Mutating a nanobody against a Microbacterium glyoxalase-like domain protein

The target is a glyoxalase-like domain protein from Microbacterium laevaniformans: MTVSNLKSITLFVADQDAALAFYAHKLGFTVRQDVSNGEHRWLEVVPQNAQTGVLLLRPFPGIQAGTARGIMLAVPDVETAATELREAGVEVSGPTQMPWGLEATFSDPDGNGFVLSAA

The starting nanobody, numbered sequentially along the chain, is: QVQLVESGGGVVQPGRSLRLSCAASGSTFNIKFMGWYRQAPGKQRELVASILIMLAMKNYADSVKGRFTISRDNSKNTMYLQMNSLKPEDTAVYYCYAFKVGDGPGVTGTGVMYWGQGTQVTVSS

Predicted structure:
Amino acid sequence: MTVSNLKSITLFVADQDAALAFYAHKLGFTVRQDVSNGEHRWLEVVPQNAQTGVLLLRPFPGIQAGTARGIMLAVPDVETAATELREAGVEVSGPTQMPWGLEATFSDPDGNGFVLSAA
Amino acid sequence: QVQLVESGGGVVQPGRSLRLSCAASGSTFNIKFMGWYRQAPGKQRELVASILIMLAMKNYADSVKGRFTISRDNSKNTMYLQMNSLKPEDTAVYYCYAFKVGDGPGVTGTGVMYWGQGTQVTVSS
């Protein structure tokens, strides 16, 4: 068996418009796909120049939005990224010095949790 | 180019059951959702049930929860709607649909919705 890549992960979000605004405008992700017909919306965003996308879908019965944890995002400089996120109105914890480097954390509007770490 | 063909409609008495089928053919790659709508005379078309293909997650209108079950046969490219405990209020033309993404170049826009011709279900006392 040969896995060639991690194609995407799915995050459940209550409001896809609010999620798009957060990921595109505050995190700087680009839109890979945003197609809809009013009933369904297939919304996928991706970090600039990354392969792995984030699929932002509305929950189905029995699924809660905002339950993902520990998604690690690489940035060139954790302090700069945390500052930029705070200036964009995102609540950020840290940065905190860990044995392997600085880490800062934040959540999307639904509570899906992220860790910033150095590239 | 997706073709959807419904079957299984008919006339039944209240309390009985029907099973609708929707056979999909053509370029069915990247169908993300499938489901059923219905339209009664003089009413707006309404969603009955849907399935997110990738995760097999299902959603139902409140009016049919517990009575209707959507399912797919992965090997036959066919979707079903099992309709139990039918009521006169379920009388409608039932339409199978498929929502397909990635038909052509592009990143944003409207998805392509394919529809079947519809099958009449009549529940009469």

All structures and effects on binding here are computed predictions, not measurements.

In the first trial, Met113Thr appears beneficial to predicted binding. The CDR3 methionine packs against Asn37 in a target loop, whereas threonine hydrogen bonds to it, a plausible fit for an amide. Elsewhere, the binder's Asp103 gains a salt bridge to target Lys7, its Leu47 meets target Glu39 and its Thr108 meets target Gln33, while backbone hydrogen bonds from CDR3 to target Asp34 and Ser36 disappear. The benefit may therefore be partly indirect. This becomes the working design.

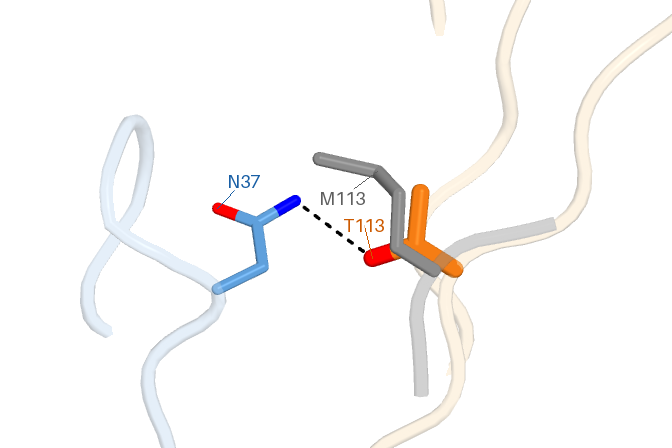
Met113Thr beside target Asn37, with the old side chain in gray, the new one in orange and target residues in blue. Only one of the repeated predictions is pictured each time, with dashes for its possible hydrogen bonds; the discussion ignores those that don't recur across predictions.

The predicted change in binding for Phe99Leu + Thr110Ser + Thr113Val, all in CDR3, is a decrease. Phe99 spans target Val35, Ser36, Asn37 and His40, but leucine reaches only Val35 and Ser36. Valine has no hydroxyl to offer target Asn37, and position 110 stays peripheral. The binder's Tyr97 also loses target His40, which its Ser50 picks up. The blame cannot be divided, and the working design stays.

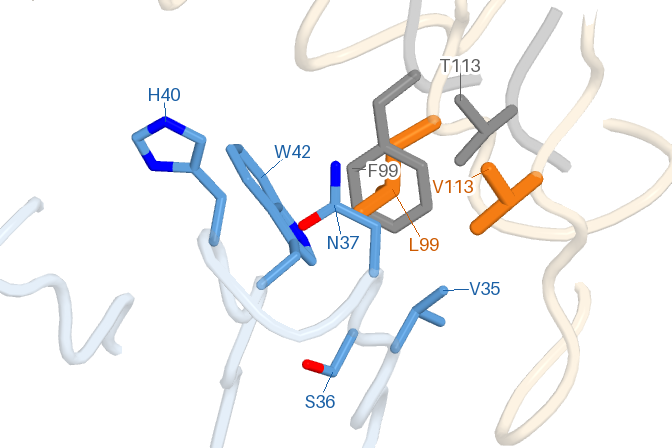
Phe99Leu and Thr113Val with target Val35, Ser36, Asn37, His40 and Trp42.

The verdict on Met57Ile + Tyr97Ser + Asp103Trp is greatly reduced predicted binding. In CDR2, isoleucine keeps target Phe60 and Ile63 but misses Phe12. In CDR3, serine loses the tyrosine's packing and hydrogen bond with target His40, and tryptophan trades the salt bridge to target Lys7 for packing on Gln33. Any of these losses could contribute.

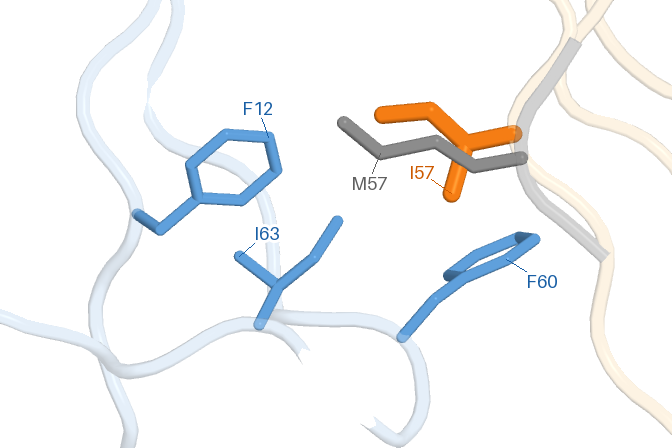
Met57Ile with target Phe12, Phe60 and Ile63.

Thr113Asn appears detrimental to binding in the prediction. Asparagine still hydrogen bonds to target Asn37 and also packs against it, so the contacts do not explain the drop. That hydrogen bond is evidently not the whole of threonine's advantage.

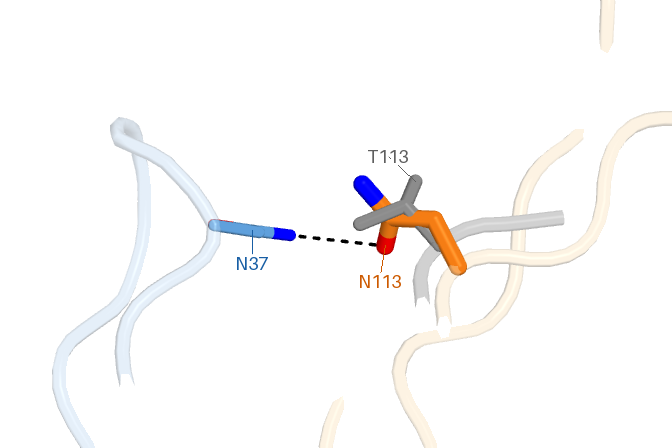
Thr113Asn next to target Asn37.

For Phe99Leu alone, the computed change in binding is a decrease. This time leucine holds target Asn37 and His40 but releases Val35 and Ser36, suggesting it is too small to cover the whole patch. CDR3 regains some backbone hydrogen bonds, but loses its salt bridge to target Lys7 and its hydrogen bond to Asn37.

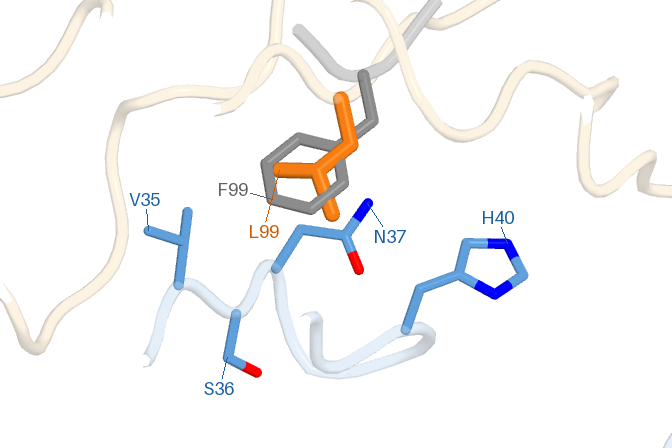
Phe99Leu with target Val35, Ser36, Asn37 and His40.

The verdict on Met54Tyr is essentially unchanged predicted binding. This CDR2 methionine lies against Trp42 and Leu55 on the target's strands. Tyrosine keeps Trp42, exchanges target Leu55 for Leu57, and hydrogen bonds to target Thr10. The site seems to accept either large side chain, and the working design keeps methionine.

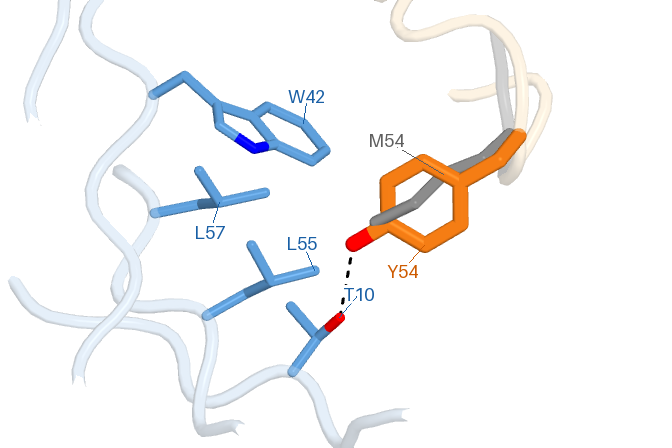
Met54Tyr among target Thr10, Trp42, Leu55 and Leu57.

Lys32Ser + Phe33Leu + Gly111Arg appears highly detrimental to predicted binding. No reliable docked arrangement emerges, so only the old contacts offer clues. In CDR1, Lys32 rests on target Trp42, and Phe33 on His40 and Trp42. Shrinking them may strip cover from those rings, while arginine may crowd CDR3 where glycine just grazes target Val35.

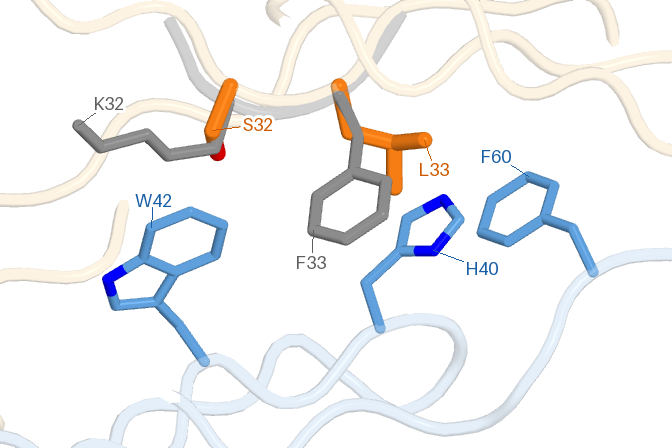
Phe33Leu and Lys32Ser, laid onto the earlier design's pose, with target His40, Trp42 and Phe60.

With Tyr97His, the expected change in binding is a decrease. Tyrosine both packs against and hydrogen bonds to target His40, whereas the shorter histidine hardly reaches it. An aromatic ring apparently is not enough without tyrosine's length and hydroxyl.

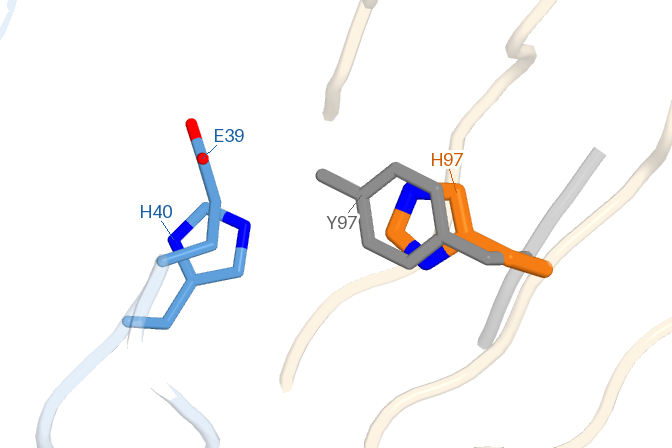
Tyr97His near target Glu39 and His40.

The verdict on Phe99Met is reduced binding, as modelled. Methionine touches the same target residues as phenylalanine, and only the packing of binder Thr108 on target Gln33 is lost. The contacts explain little here, though a rigid, flat ring may fit better than a flexible chain.

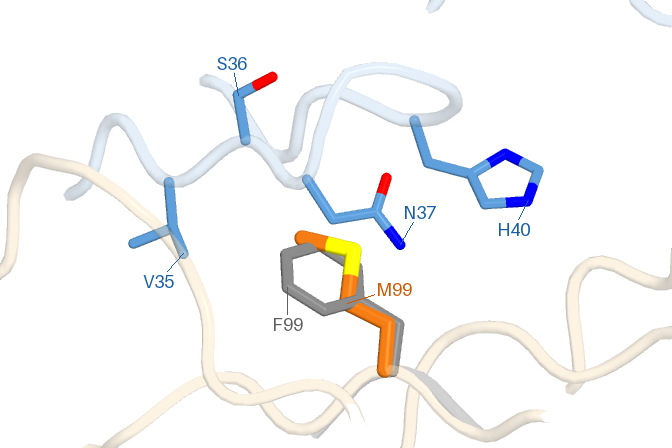
Phe99Met against target Val35, Ser36, Asn37 and His40.

Lys32Trp + Phe99Ser + Gly102Ser appears very damaging to predicted binding, and the complex cannot be modelled with confidence. Serine removes the ring at 99, tryptophan adds bulk where lysine lay on target Trp42, and CDR3 loses a flexible glycine near target Gln33. The single mutations make position 99 a suspect, but the others may contribute.

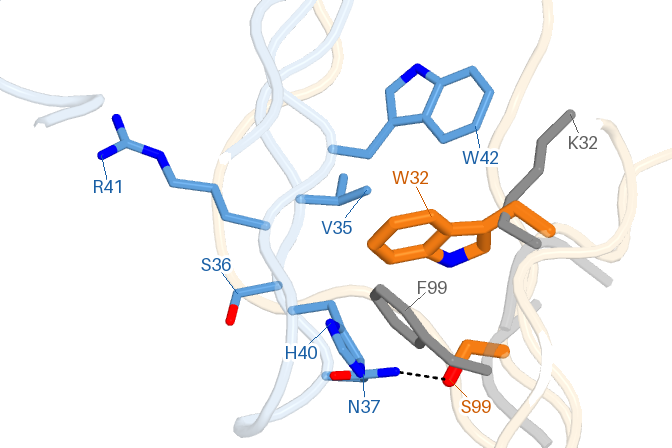
Phe99Ser and Lys32Trp with target Val35, Ser36, Asn37, His40, Arg41 and Trp42.

The predicted change for Lys32Thr + Gly109Ser + Gly111Met is a large decrease in binding, with no dependable pose. Threonine lacks the long chain that lysine lays on target Trp42. The CDR3 glycines only brush the target around Gln33 and Val35, but may allow a close approach or backbone shape that side chains prevent.

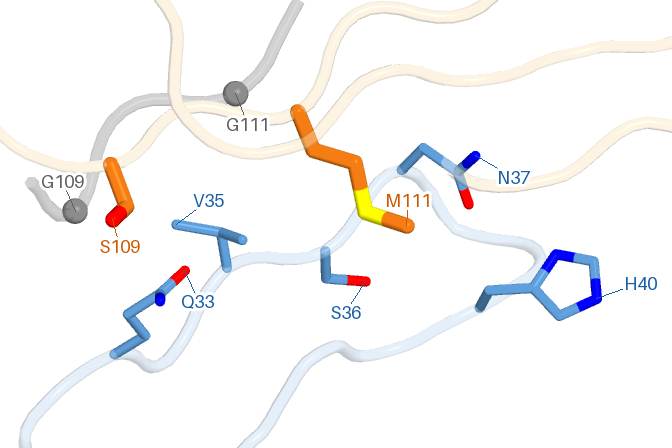
Gly111Met and Gly109Ser near target Gln33, Val35, Ser36, Asn37 and His40.

The verdict on Ser50Gly + Phe99Leu + Asp103Glu is much weaker predicted binding. Position 50 in CDR2 remains marginal to target His40, and leucine covers only target Val35 and Ser36. Glutamate keeps the negative charge yet loses the salt bridge to target Lys7. That bridge also vanishes with Phe99Leu alone, so glutamate's extra length need not be the cause.

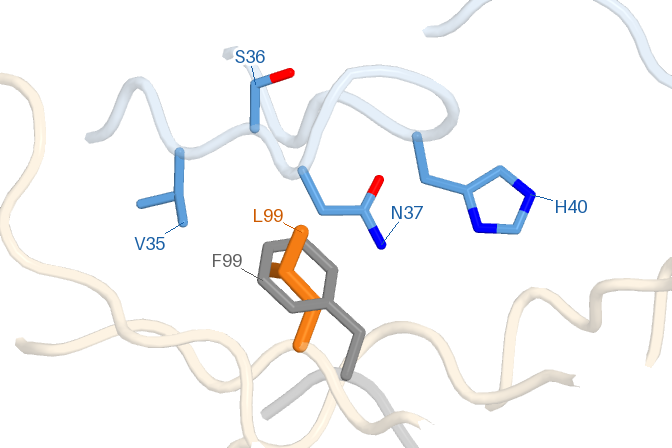
Phe99Leu beside target Val35, Ser36, Asn37 and His40.

Phe99Arg + Asp103Lys + Thr108Ser appears strongly detrimental to computed binding, and the nanobody has no trustworthy placement. Arginine puts a charge where the ring packed, lysine could repel the target's Lys7, and serine drops a methyl group beside target Gln33. Their separate effects are unknown.

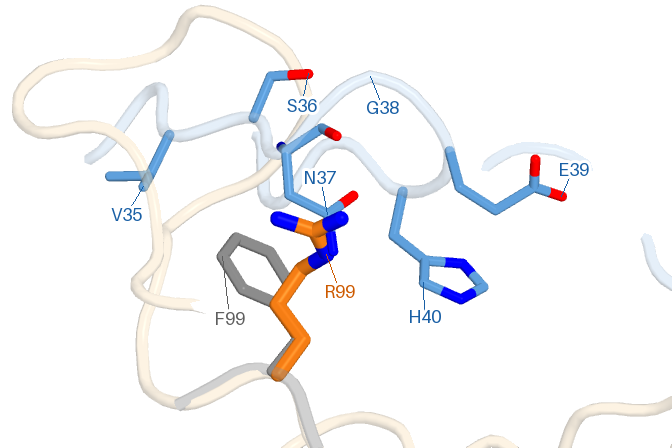
Phe99Arg, laid onto the earlier design's pose, with the target stretch from Val35 to His40.

For Met34Ala + Met57Leu + Thr108Tyr, the predicted change in binding is an increase. Position 34 in CDR1 has no stable target contact before or after. Leucine at 57 keeps target Phe60 and Ile63 and gives up Phe12, which the binder's Leu55 now covers. Tyrosine at 108 packs against target Arg32 as well as Gln33, long side chains that suit a broad ring. The binder's Gly109 also gains a backbone hydrogen bond to target Gln33, and its Met54 reaches target Thr10. No mutation can be credited individually, and all three enter the working design.

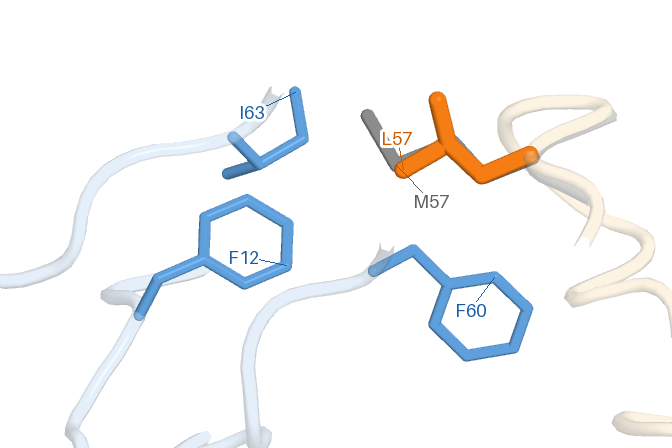
Met57Leu with target Phe12, Phe60 and Ile63.

The verdict on Phe33Gln + Tyr108Asn + Gly111Leu is sharply reduced predicted binding, without a credible pose. Smaller amides replace the ring against target His40, Trp42 and Phe60 and the ring against target Arg32 and Gln33. Leucine also adds bulk near target Val35, so lost packing and crowding are both plausible.

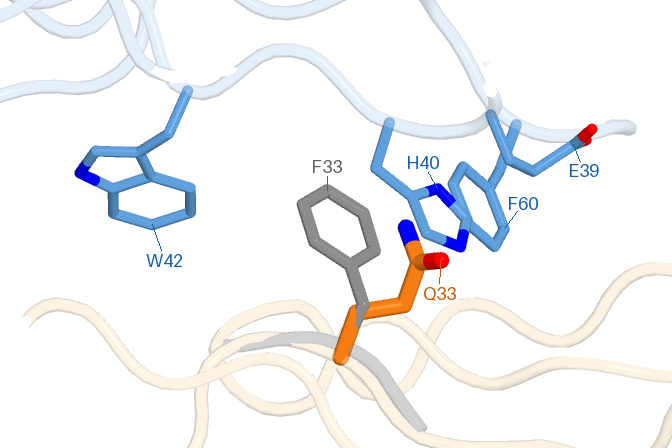
Phe33Gln, laid onto the earlier design's pose, with target Glu39, His40, Trp42 and Phe60.

Phe99Leu + Tyr108Phe + Thr110Leu appears very harmful to modelled binding. Leucine at 99 retains only target Asn37, phenylalanine at 108 shifts from target Arg32 and Gln33 to Val31, and position 110 stays peripheral. The backbone bond to target Gln33 goes, as does CDR2 packing on target Thr10 and Phe12. Since Phe99Leu is unfavorable by itself, this does not prove Tyr108 needs its hydroxyl.

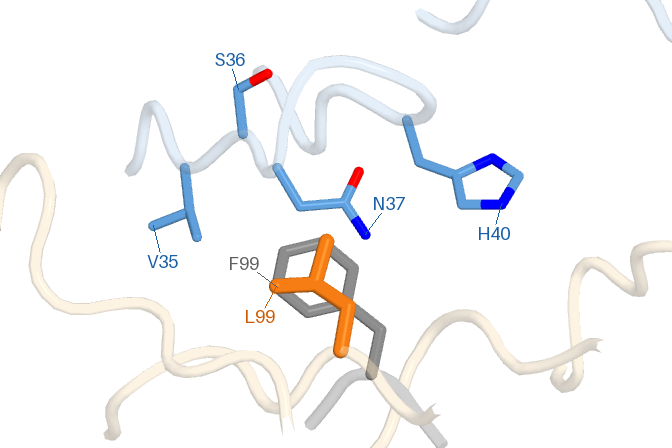
Phe99Leu near target Val35, Ser36, Asn37 and His40.

The computed change in binding for Phe99Ile is a decrease. Isoleucine keeps target Asn37 and His40 but misses Val35 and Ser36, and the binder's Gly109 loses its backbone bond to target Gln33. As with leucine and methionine, hydrophobicity alone seems insufficient.

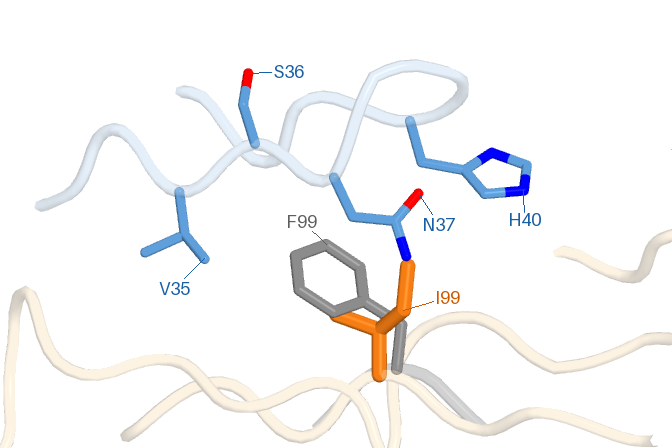
Phe99Ile with target Val35, Ser36, Asn37 and His40.

The verdict on Ser50Val + Leu52Ile + Tyr108Ser is far weaker predicted binding. In CDR2, valine gains packing on target Phe60, while isoleucine keeps Phe60 but loses target Leu57. Serine at 108 makes no lasting contact, and the binder's Phe33, Leu47 and Met54 each lose a partner. These losses probably outweigh the valine's gain.

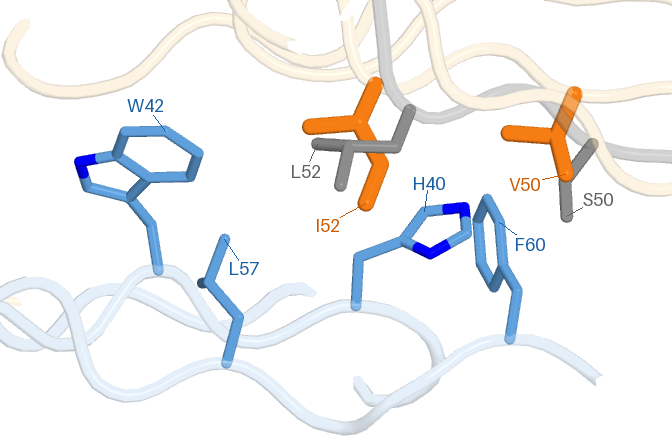
Leu52Ile and Ser50Val with target His40, Trp42, Leu57 and Phe60.

The best design overall carries Met34Ala + Met57Leu + Thr108Tyr + Met113Thr. It is predicted to bind far better than the start, with a confidently modelled interface.

Its sequence is: QVQLVESGGGVVQPGRSLRLSCAASGSTFNIKFAGWYRQAPGKQRELVASILIMLALKNYADSVKGRFTISRDNSKNTMYLQMNSLKPEDTAVYYCYAFKVGDGPGVYGTGVTYWGQGTQVTVSS

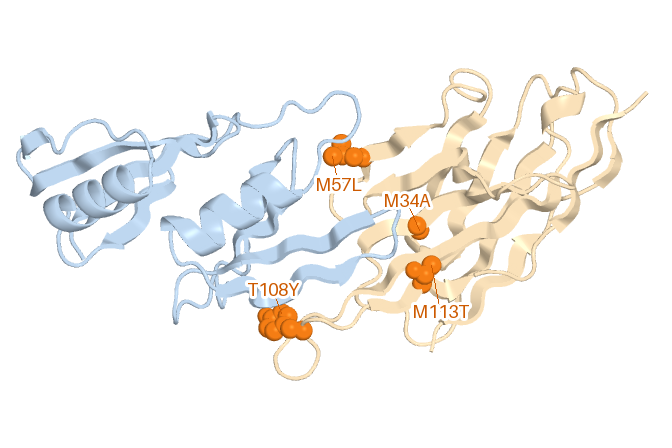
The final complex, with the target in pale blue, the binder in pale orange and side chains that differ from the start as orange spheres.

Against this target, the predictions favor a binder with phenylalanine at 99 across target Val35, Ser36, Asn37 and His40, tyrosine at 97 reaching target His40, and threonine at 113 beside target Asn37. Single mutations support each of these. With less certainty, they favor Tyr108 against target Arg32 and Gln33, Asp103 opposite target Lys7, and the binder's Lys32 and Phe33 over target Trp42. CDR2 supplies hydrophobic cover, with leucines at 52, 55 and 57 against target Phe12, Leu57, Phe60 and Ile63, and either methionine or tyrosine at 54.

The clearest things to avoid are aliphatic replacements at 99, histidine at 97 and asparagine at 113. Shrinking the rings at 33 or 108 and replacing the CDR3 glycines, especially Gly111, also look risky in the predictions, although those changes appear only in combinations.